Designing a minibinder against a DUF211 protein

One lysine, projecting from a helix of the target, offers a binder two kinds of chemistry: a positive tip and a long hydrocarbon stem. The target is a DUF211 domain-containing protein from Gammaproteobacteria, and its partner is a 94-residue minibinder. All the structures and binding effects here come from computer prediction, and none from experiment.

The target sequence: MTHIKRLLLDILKPHHPDVIDFSKALARTGNCQVRLTVAEIDARTETLQVEIKGDSIDYEQIQAAIAEMGASIHSIDVVEVEHNAADRD

The starting binder: DNVKKRGAKFEVLLLLGDVSEEEHERLLKEFLEGYEKAMKFIEENVKSERGKEALKKIMEALREDVEKDTDIAYVYFRIEVKGKVYEFEVNAYN

Computed backbone of the complex, before any changes:
């Protein structure tokens, strides 16, 4: 089975929620590690690089959470996957 | 995704876990020391009042979360302003 292990996303976010709440919401929703870099803060928006790491990331779930918080994904810069061939009884 | 002409960067990583009251108190004590140094770093190195305010608000939000949320097991943050860096980490378990 193929699992997404890491995503690197370029995200445009309104000022609310703040980046800490944004990070926590993603980490709890996806049961994952979220490393967030604030690259640019404008009058209406913040430009973020968001690295998400986990054992099996549900991209649709992550995308939905980002959209619900009013943010948009401008690009997916990295998708790292792993095929689990070591499934044993 | 070229980072040309960006003024300041803020990076954060929070890891969640099962954290005892004692572990939380230790993490909070160490975090507050780093927080005070970070606020001084921002005040001294960020020229823009809007940039200074934005970074301080991020740090204040982080402090409130660390004070309130006992499931934060690890805090890392990094502030970069014009090539100068303040970097901090703390782990609740060690």
């Amino acid at each position: 089975m193929t699992h997404i292990k890491r995503l690197l996303l370029d995200i445009l976010k309104p000022h609310h929620p703040d980046v800490i709440d944004f990070s926590k919401a993603l980490a709890r929703t996806g049961n994952c590690q979220v490393r967030l870099t604030v690259a640019e803060i404008d009058a209406r928006t913040e430009t973020l690089q968001v690295e998400i790491k986990g054992d099996s990331i549900d991209y649709e779930q992550i995308q939905a959470a980002i959209a619900e918080m009013g943010a948009s994904i401008h690009s997916i810069d990295v998708v790292e996957v792993e095929h689990n061939a070591a499934d044993r009884d | 995704d070229n980072v040309k002409k960006r003024g300041a960067k803020f990076e954060v990583l929070l890891l969640l876990g099962d954290v005892s009251e004692e572990e939380h108190e230790r993490l909070l004590k160490e975090f507050l020391e780093g927080y005070e140094k970070a606020m001084k770093f921002i005040e001294e190195n960020v020229k823009s009042e809007r940039g200074k305010e934005a970074l301080k608000k991020i740090m204040e939000a982080l402090r409130e979360d660390v004070e309130k949320d006992t499931d934060i097991a690890y805090v890392y943050f990094r502030i970069e302003v014009k090539g100068k860096v303040y970097e901090f980490e703390v782990n609740a378990y060690n």

That lysine is Lys24, flanked on the target's helix by Ile20, Asp21 and Arg28. In the starting model, the binder's second helix and the loop after it face these residues, while its first strand pairs with the target strand running through Leu36 and Val38. Each step makes one mutation in the incumbent, the best design so far, and is judged against it.

1. If Leu62Phe is made, would you expect a stronger or weaker binder? Weaker, by prediction. Leu62, on the binder's second helix, rests against the target's Ile20, and with phenylalanine there the model finds no reliable placement for the binder. Both side chains are hydrophobic, so the ring's size or shape may be the trouble. Leucine stays.

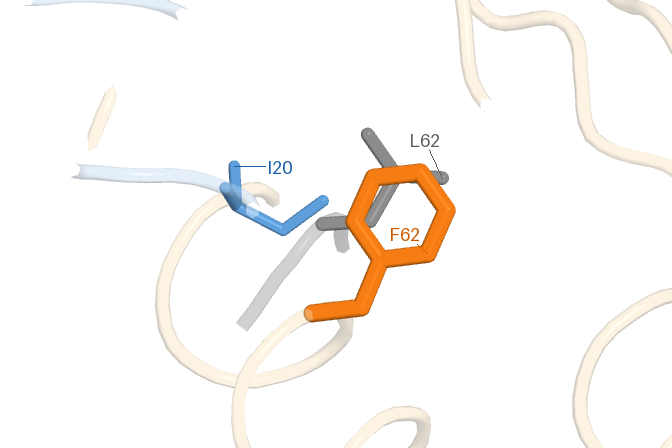
Leu62Phe beside the target's Ile20, with the old side chain in gray, the new one in orange and the target residue in blue. Here and below, any dashes link polar atoms that lie close in one sampled model; a bond that most other predictions lack is treated as absent in the text.

2. Could Glu11Arg cost the binder some of its grip? Yes, the predicted grip loosens. Glu11, on the binder's first strand, lies against the target's Arg35 and Thr37. The variant has no dependable pose to inspect, but replacing a negative charge with a positive one beside Arg35 plausibly brings repulsion. Glutamate is kept.

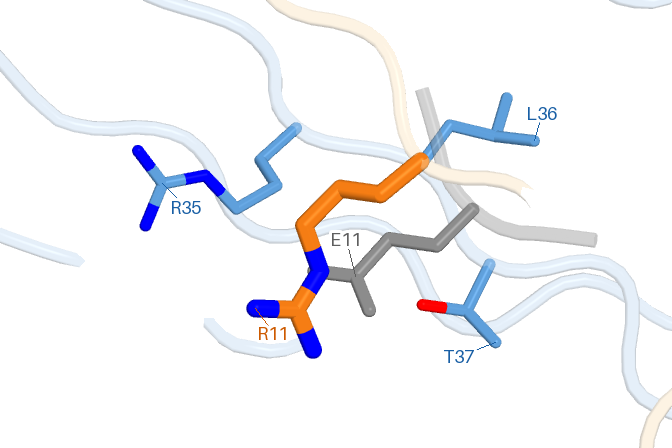
Glu11Arg with the target's Arg35, Leu36 and Thr37.

3. Is it true, as a colleague thinks, that Phe10Ile binds more poorly than the incumbent? Yes, the prediction agrees. The binder's Phe10 forms a backbone hydrogen bond with the target's Val38, and the variant cannot be placed with confidence. Isoleucine generally suits strands and could make the same bond, so this contact does not explain the loss. The incumbent stands.

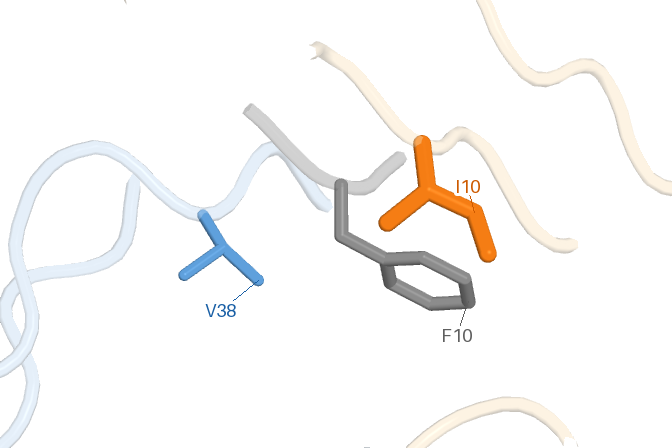
Phe10Ile with the target's Val38.

4. In the model, does Leu16Phe tighten or loosen the complex? It tightens it. Leu16, on the binder's first strand, touches the target's Arg28, whereas phenylalanine reaches Lys24 as well. A flat aromatic ring can lie along the stems of lysine and arginine and attract their positive ends, which may account for the gain. This variant becomes the incumbent.

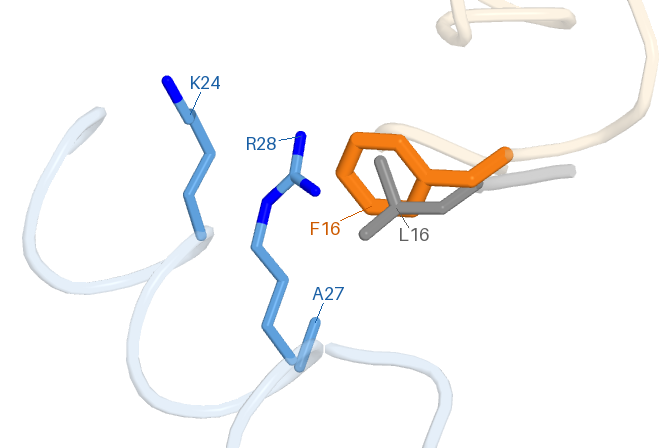
Leu16Phe with the target's Lys24, Ala27 and Arg28.

5. Would you call the Leu14Tyr variant a stronger or weaker binder? It is predicted to be far weaker. In the incumbent, Leu14 on the first strand only grazes the target's Ile20 and Val34, and tyrosine leaves the pose uncertain. Perhaps a larger ring with a polar hydroxyl has no room here, though such light contacts cannot settle that. Leucine remains.

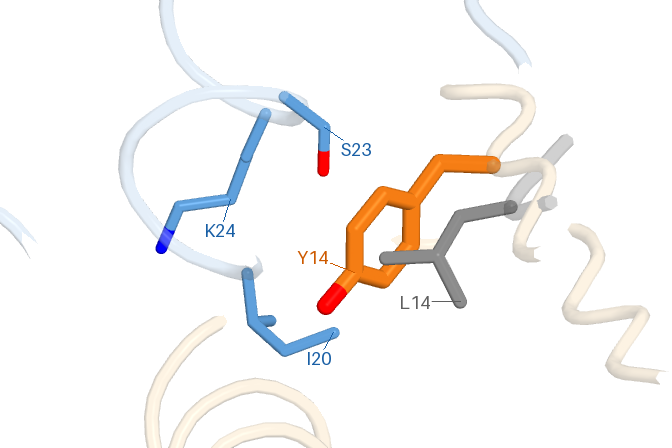
Leu14Tyr with the target's Ile20, Ser23 and Lys24.

6. Might Leu13Pro weaken the binder's hold? Yes, the computed hold weakens greatly. The binder's Leu13 leans on the target's Arg35, and no convincing complex emerges with proline. Proline lacks a backbone amide hydrogen and fits poorly within a strand, so it probably distorts the pairing between the proteins. The mutation is dropped.

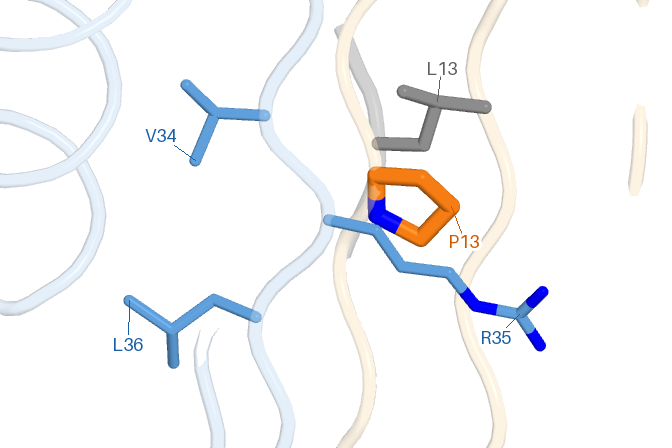
Leu13Pro with the target's Val34, Arg35 and Leu36.

7. A colleague expects Asp69Gln to bind more poorly; would you agree? The model does, by a wide margin. Asp69, in a binder loop, sits against the target's Lys24 and forms salt bridges with both Lys24 and Arg28. The variant's pose is unresolved, but neutral glutamine cannot supply those bridges, a likely cause of the loss. Aspartate stays.

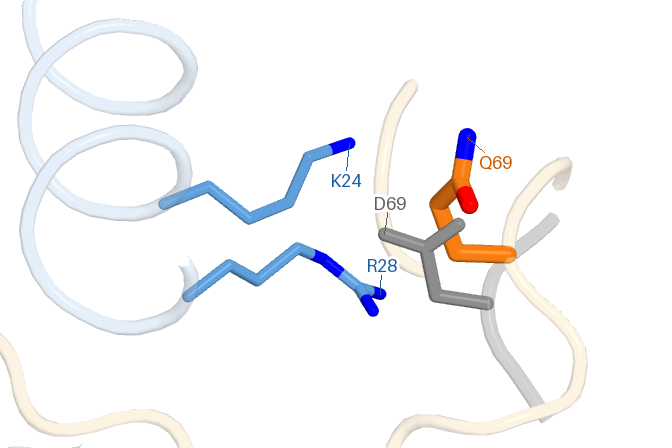
Asp69Gln with the target's Lys24 and Arg28.

8. Does Asp1Asn tighten or loosen the modelled complex? It loosens it. The mutation removes a negative charge from the loop that begins the binder. Neither residue makes lasting contact with the target, so the contacts leave this result unexplained, and the incumbent is unchanged.

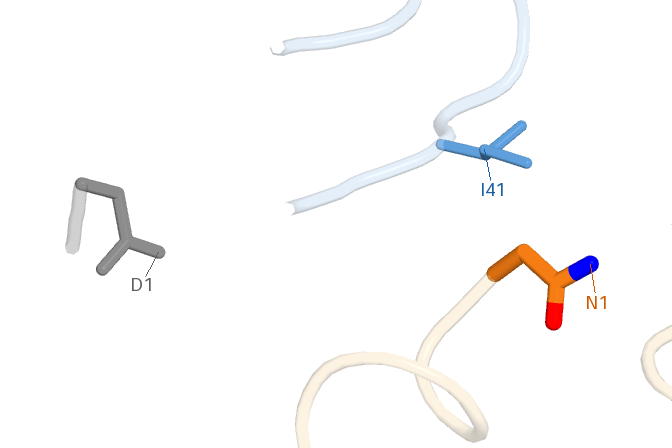
Asp1Asn with the target's Ile41, the old binder superimposed on the new pose.

9. With Phe10Ser, would the binder be stronger or weaker? Much weaker, the model predicts. In the incumbent, Phe10 now nestles against the target's Val38 besides bonding to its backbone, while the serine variant has no trustworthy pose. Serine is small and polar, and since isoleucine also falls short, this strand position seems to prefer a large hydrophobic ring. Phenylalanine is retained.

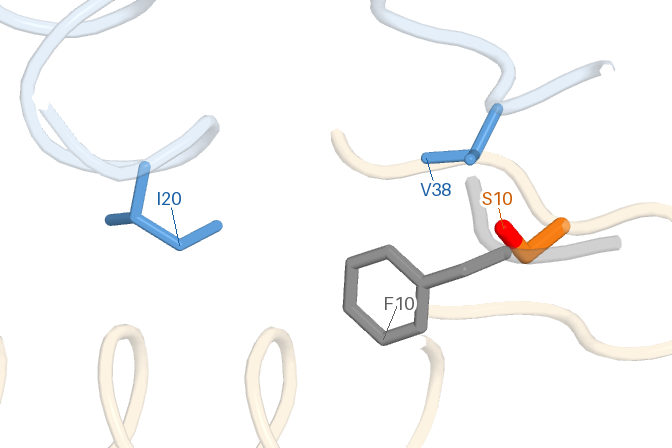
Phe10Ser with the target's Ile20 and Val38.

10. Could Asp69Ser cost the binder some grip? Yes, the grip is predicted to loosen. Serine cannot replace this loop's salt bridges to the target's Lys24 and Arg28, and the binder's placement is again uncertain. The loss is smaller than with glutamine, but both neutral replacements suggest that the charge matters. Aspartate keeps its place.

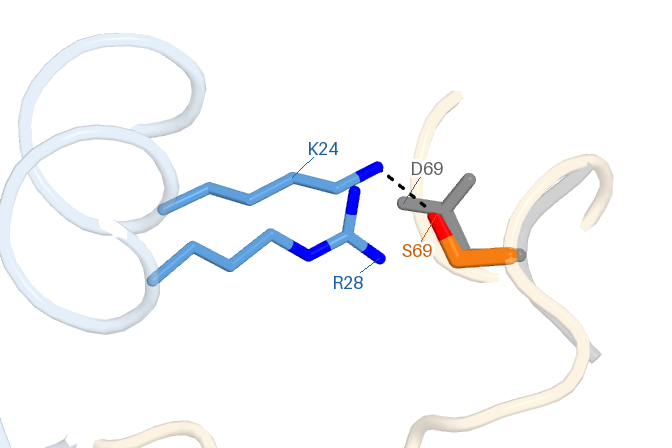
Asp69Ser with the target's Lys24 and Arg28.

11. Suppose a colleague claims that Leu13Phe binds less well; does the claim hold? In the prediction, it does. Where the binder's Leu13 meets only Arg35 on the target strand, phenylalanine meets Gln33 and Val34 too. Touching more of the target need not mean fitting better, and these contacts do not reveal the cost. The mutation is set aside.

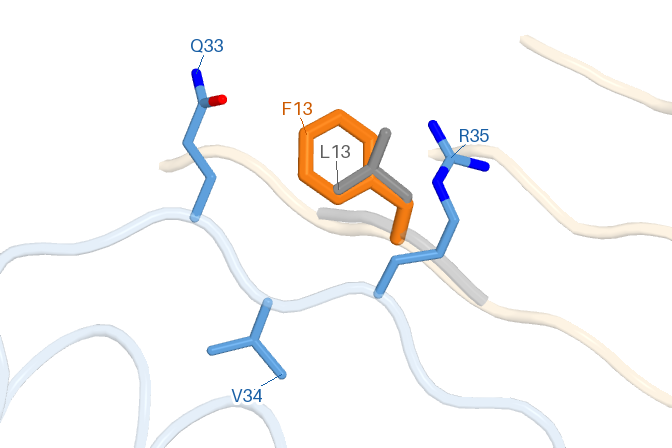
Leu13Phe with the target's Gln33, Val34 and Arg35.

12. Is the computed complex tighter or looser with Leu15Pro? Far looser. The binder's Leu15 contacts the target's Gln33, and the proline variant settles into no credible arrangement. As at position 13, a disturbed strand backbone probably matters more than the missing side-chain contact. The incumbent carries on.

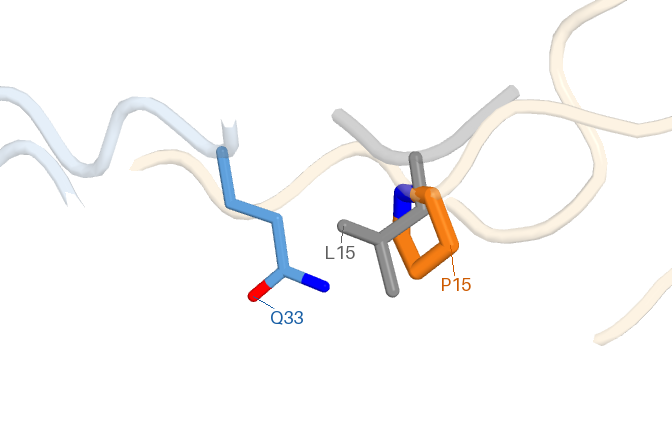
Leu15Pro with the target's Gln33, the variant superimposed on the earlier design's pose.

13. If Asp65Ser is made, would you call the result stronger or weaker? Far stronger, by prediction. Asp65, on the binder's second helix, touches the target's Ile20 and forms a salt bridge with Lys24, but it also lies near the target's negative Asp21. Serine instead rests against Lys24 and hydrogen-bonds to it, so relief from repulsion appears to outweigh the lost bridge. Elsewhere, the binder's Phe10 gains contact with the target's Ile20, and its Leu55 with the target's Ile41. The incumbent is now Leu16Phe/Asp65Ser.

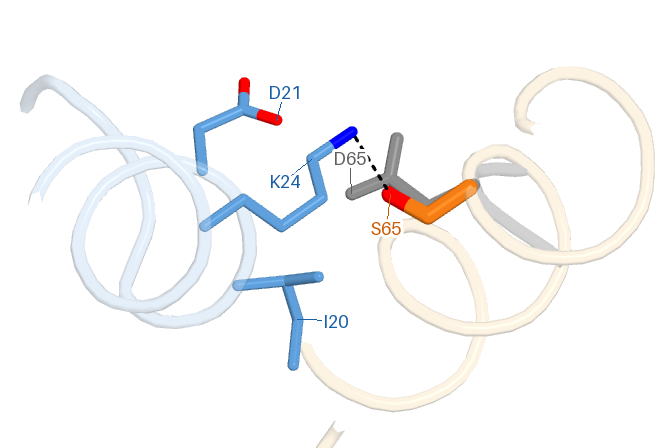
Asp65Ser with the target's Ile20, Asp21 and Lys24.

14. Might Ala61Phe take away some of the binder's hold? Yes, the modelled hold slackens. Ala61, on the binder's second helix, sits against the target's Ile20. Phenylalanine keeps that contact and adds the target's Asp18, while the binder's Ala54 comes to meet the target's Ile41. A bulky nonpolar ring may crowd this spot or shield Asp18 from water. Alanine stays.

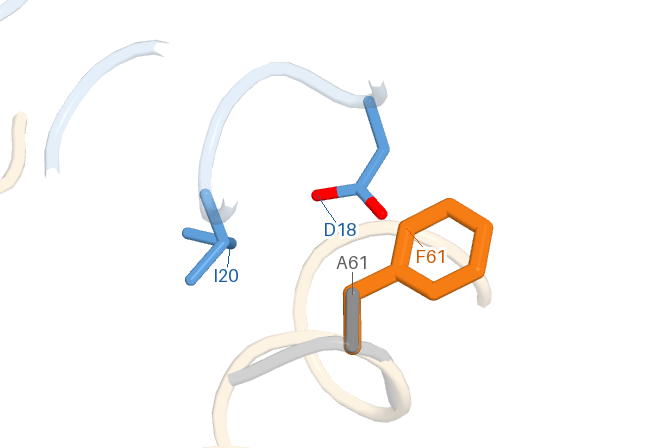
Ala61Phe with the target's Asp18 and Ile20.

15. Would you side with a colleague who thinks Phe10Met binds more poorly? The prediction does. Methionine preserves the binder strand's backbone bond to the target's Val38 but loses touch with Ile20. Nearby, the binder's Ala8 gains a backbone bond to the target's Glu40, and its Glu11 shifts from the target's Arg35 to Thr37. A flexible chain may fill this space less well than a ring, consistent with the other replacements here. Phenylalanine remains.

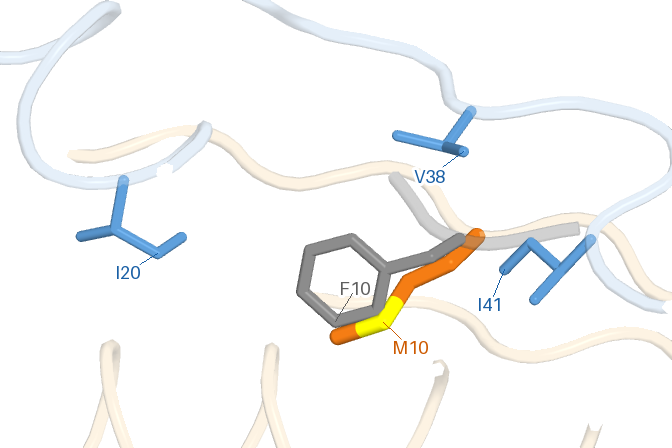
Phe10Met with the target's Ile20, Val38 and Ile41.

16. In the model, does Lys5Leu tighten or loosen the complex? It tightens it. Lys5, in the binder's opening loop, has no stable target contact, whereas leucine lies against the target's Ile41 and shares a backbone hydrogen bond with it. The binder's Lys4 now does the same, and its Asn2 bonds to the backbone of the target's Ala43. A hydrophobic side chain seems to help anchor the loop, outweighing the loss of the Phe10 and Leu55 contacts gained in step 13. The mutation is carried forward.

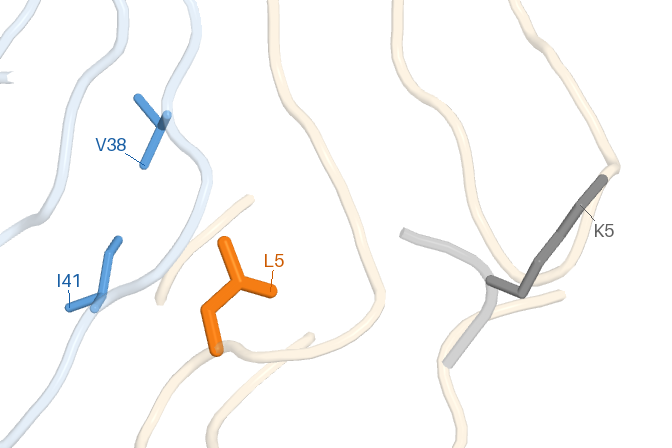
Lys5Leu with the target's Val38 and Ile41, the old binder superimposed on the new pose.

The best design overall is Lys5Leu/Leu16Phe/Asp65Ser. It is predicted to bind far better than the start, and its interface is modelled with confidence.

Its sequence: DNVKLRGAKFEVLLLFGDVSEEEHERLLKEFLEGYEKAMKFIEENVKSERGKEALKKIMEALRESVEKDTDIAYVYFRIEVKGKVYEFEVNAYN

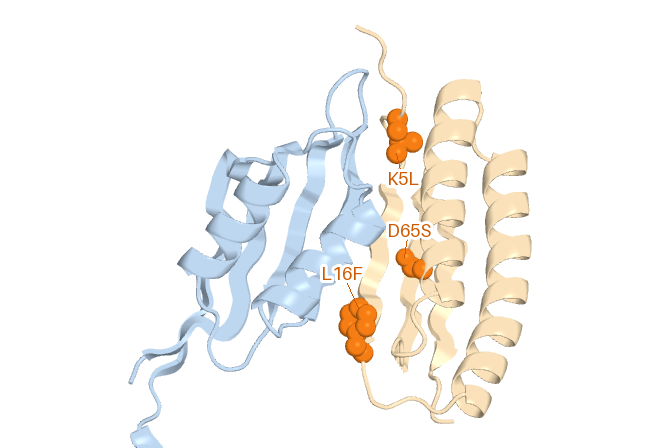
The whole final complex, with the target in pale blue, the binder in pale orange and the side chains changed by Lys5Leu/Leu16Phe/Asp65Ser as orange spheres.

What, then, does this target want? Along its strand, the predictions favor a regular partner strand, with backbone bonds from the binder's Phe10 and Val12 to the target's Val38 and Leu36. Among the residues tried, they prefer phenylalanine at binder position 10, glutamate at 11 facing the target's Arg35, and leucines at 13 to 15. Leucine at binder position 5 extends the interface over the target's Ile41.

On the target's helix, they favor modest hydrophobic side chains around Ile20, supplied by the binder's Ile58, Ala61 and Leu62. The target's Lys24 and Arg28 are best served by an aromatic ring at binder position 16 and a negative charge at 69, with the binder's Asp71 also bridging to Arg28. At binder position 65, close to the target's Asp21, a small neutral hydrogen-bonding residue does better than an acid.

The predictions disfavor proline in the pairing strand, a positive charge at binder position 11, loss of the charge at 69, and bulky rings at 13, 14, 61 or 62.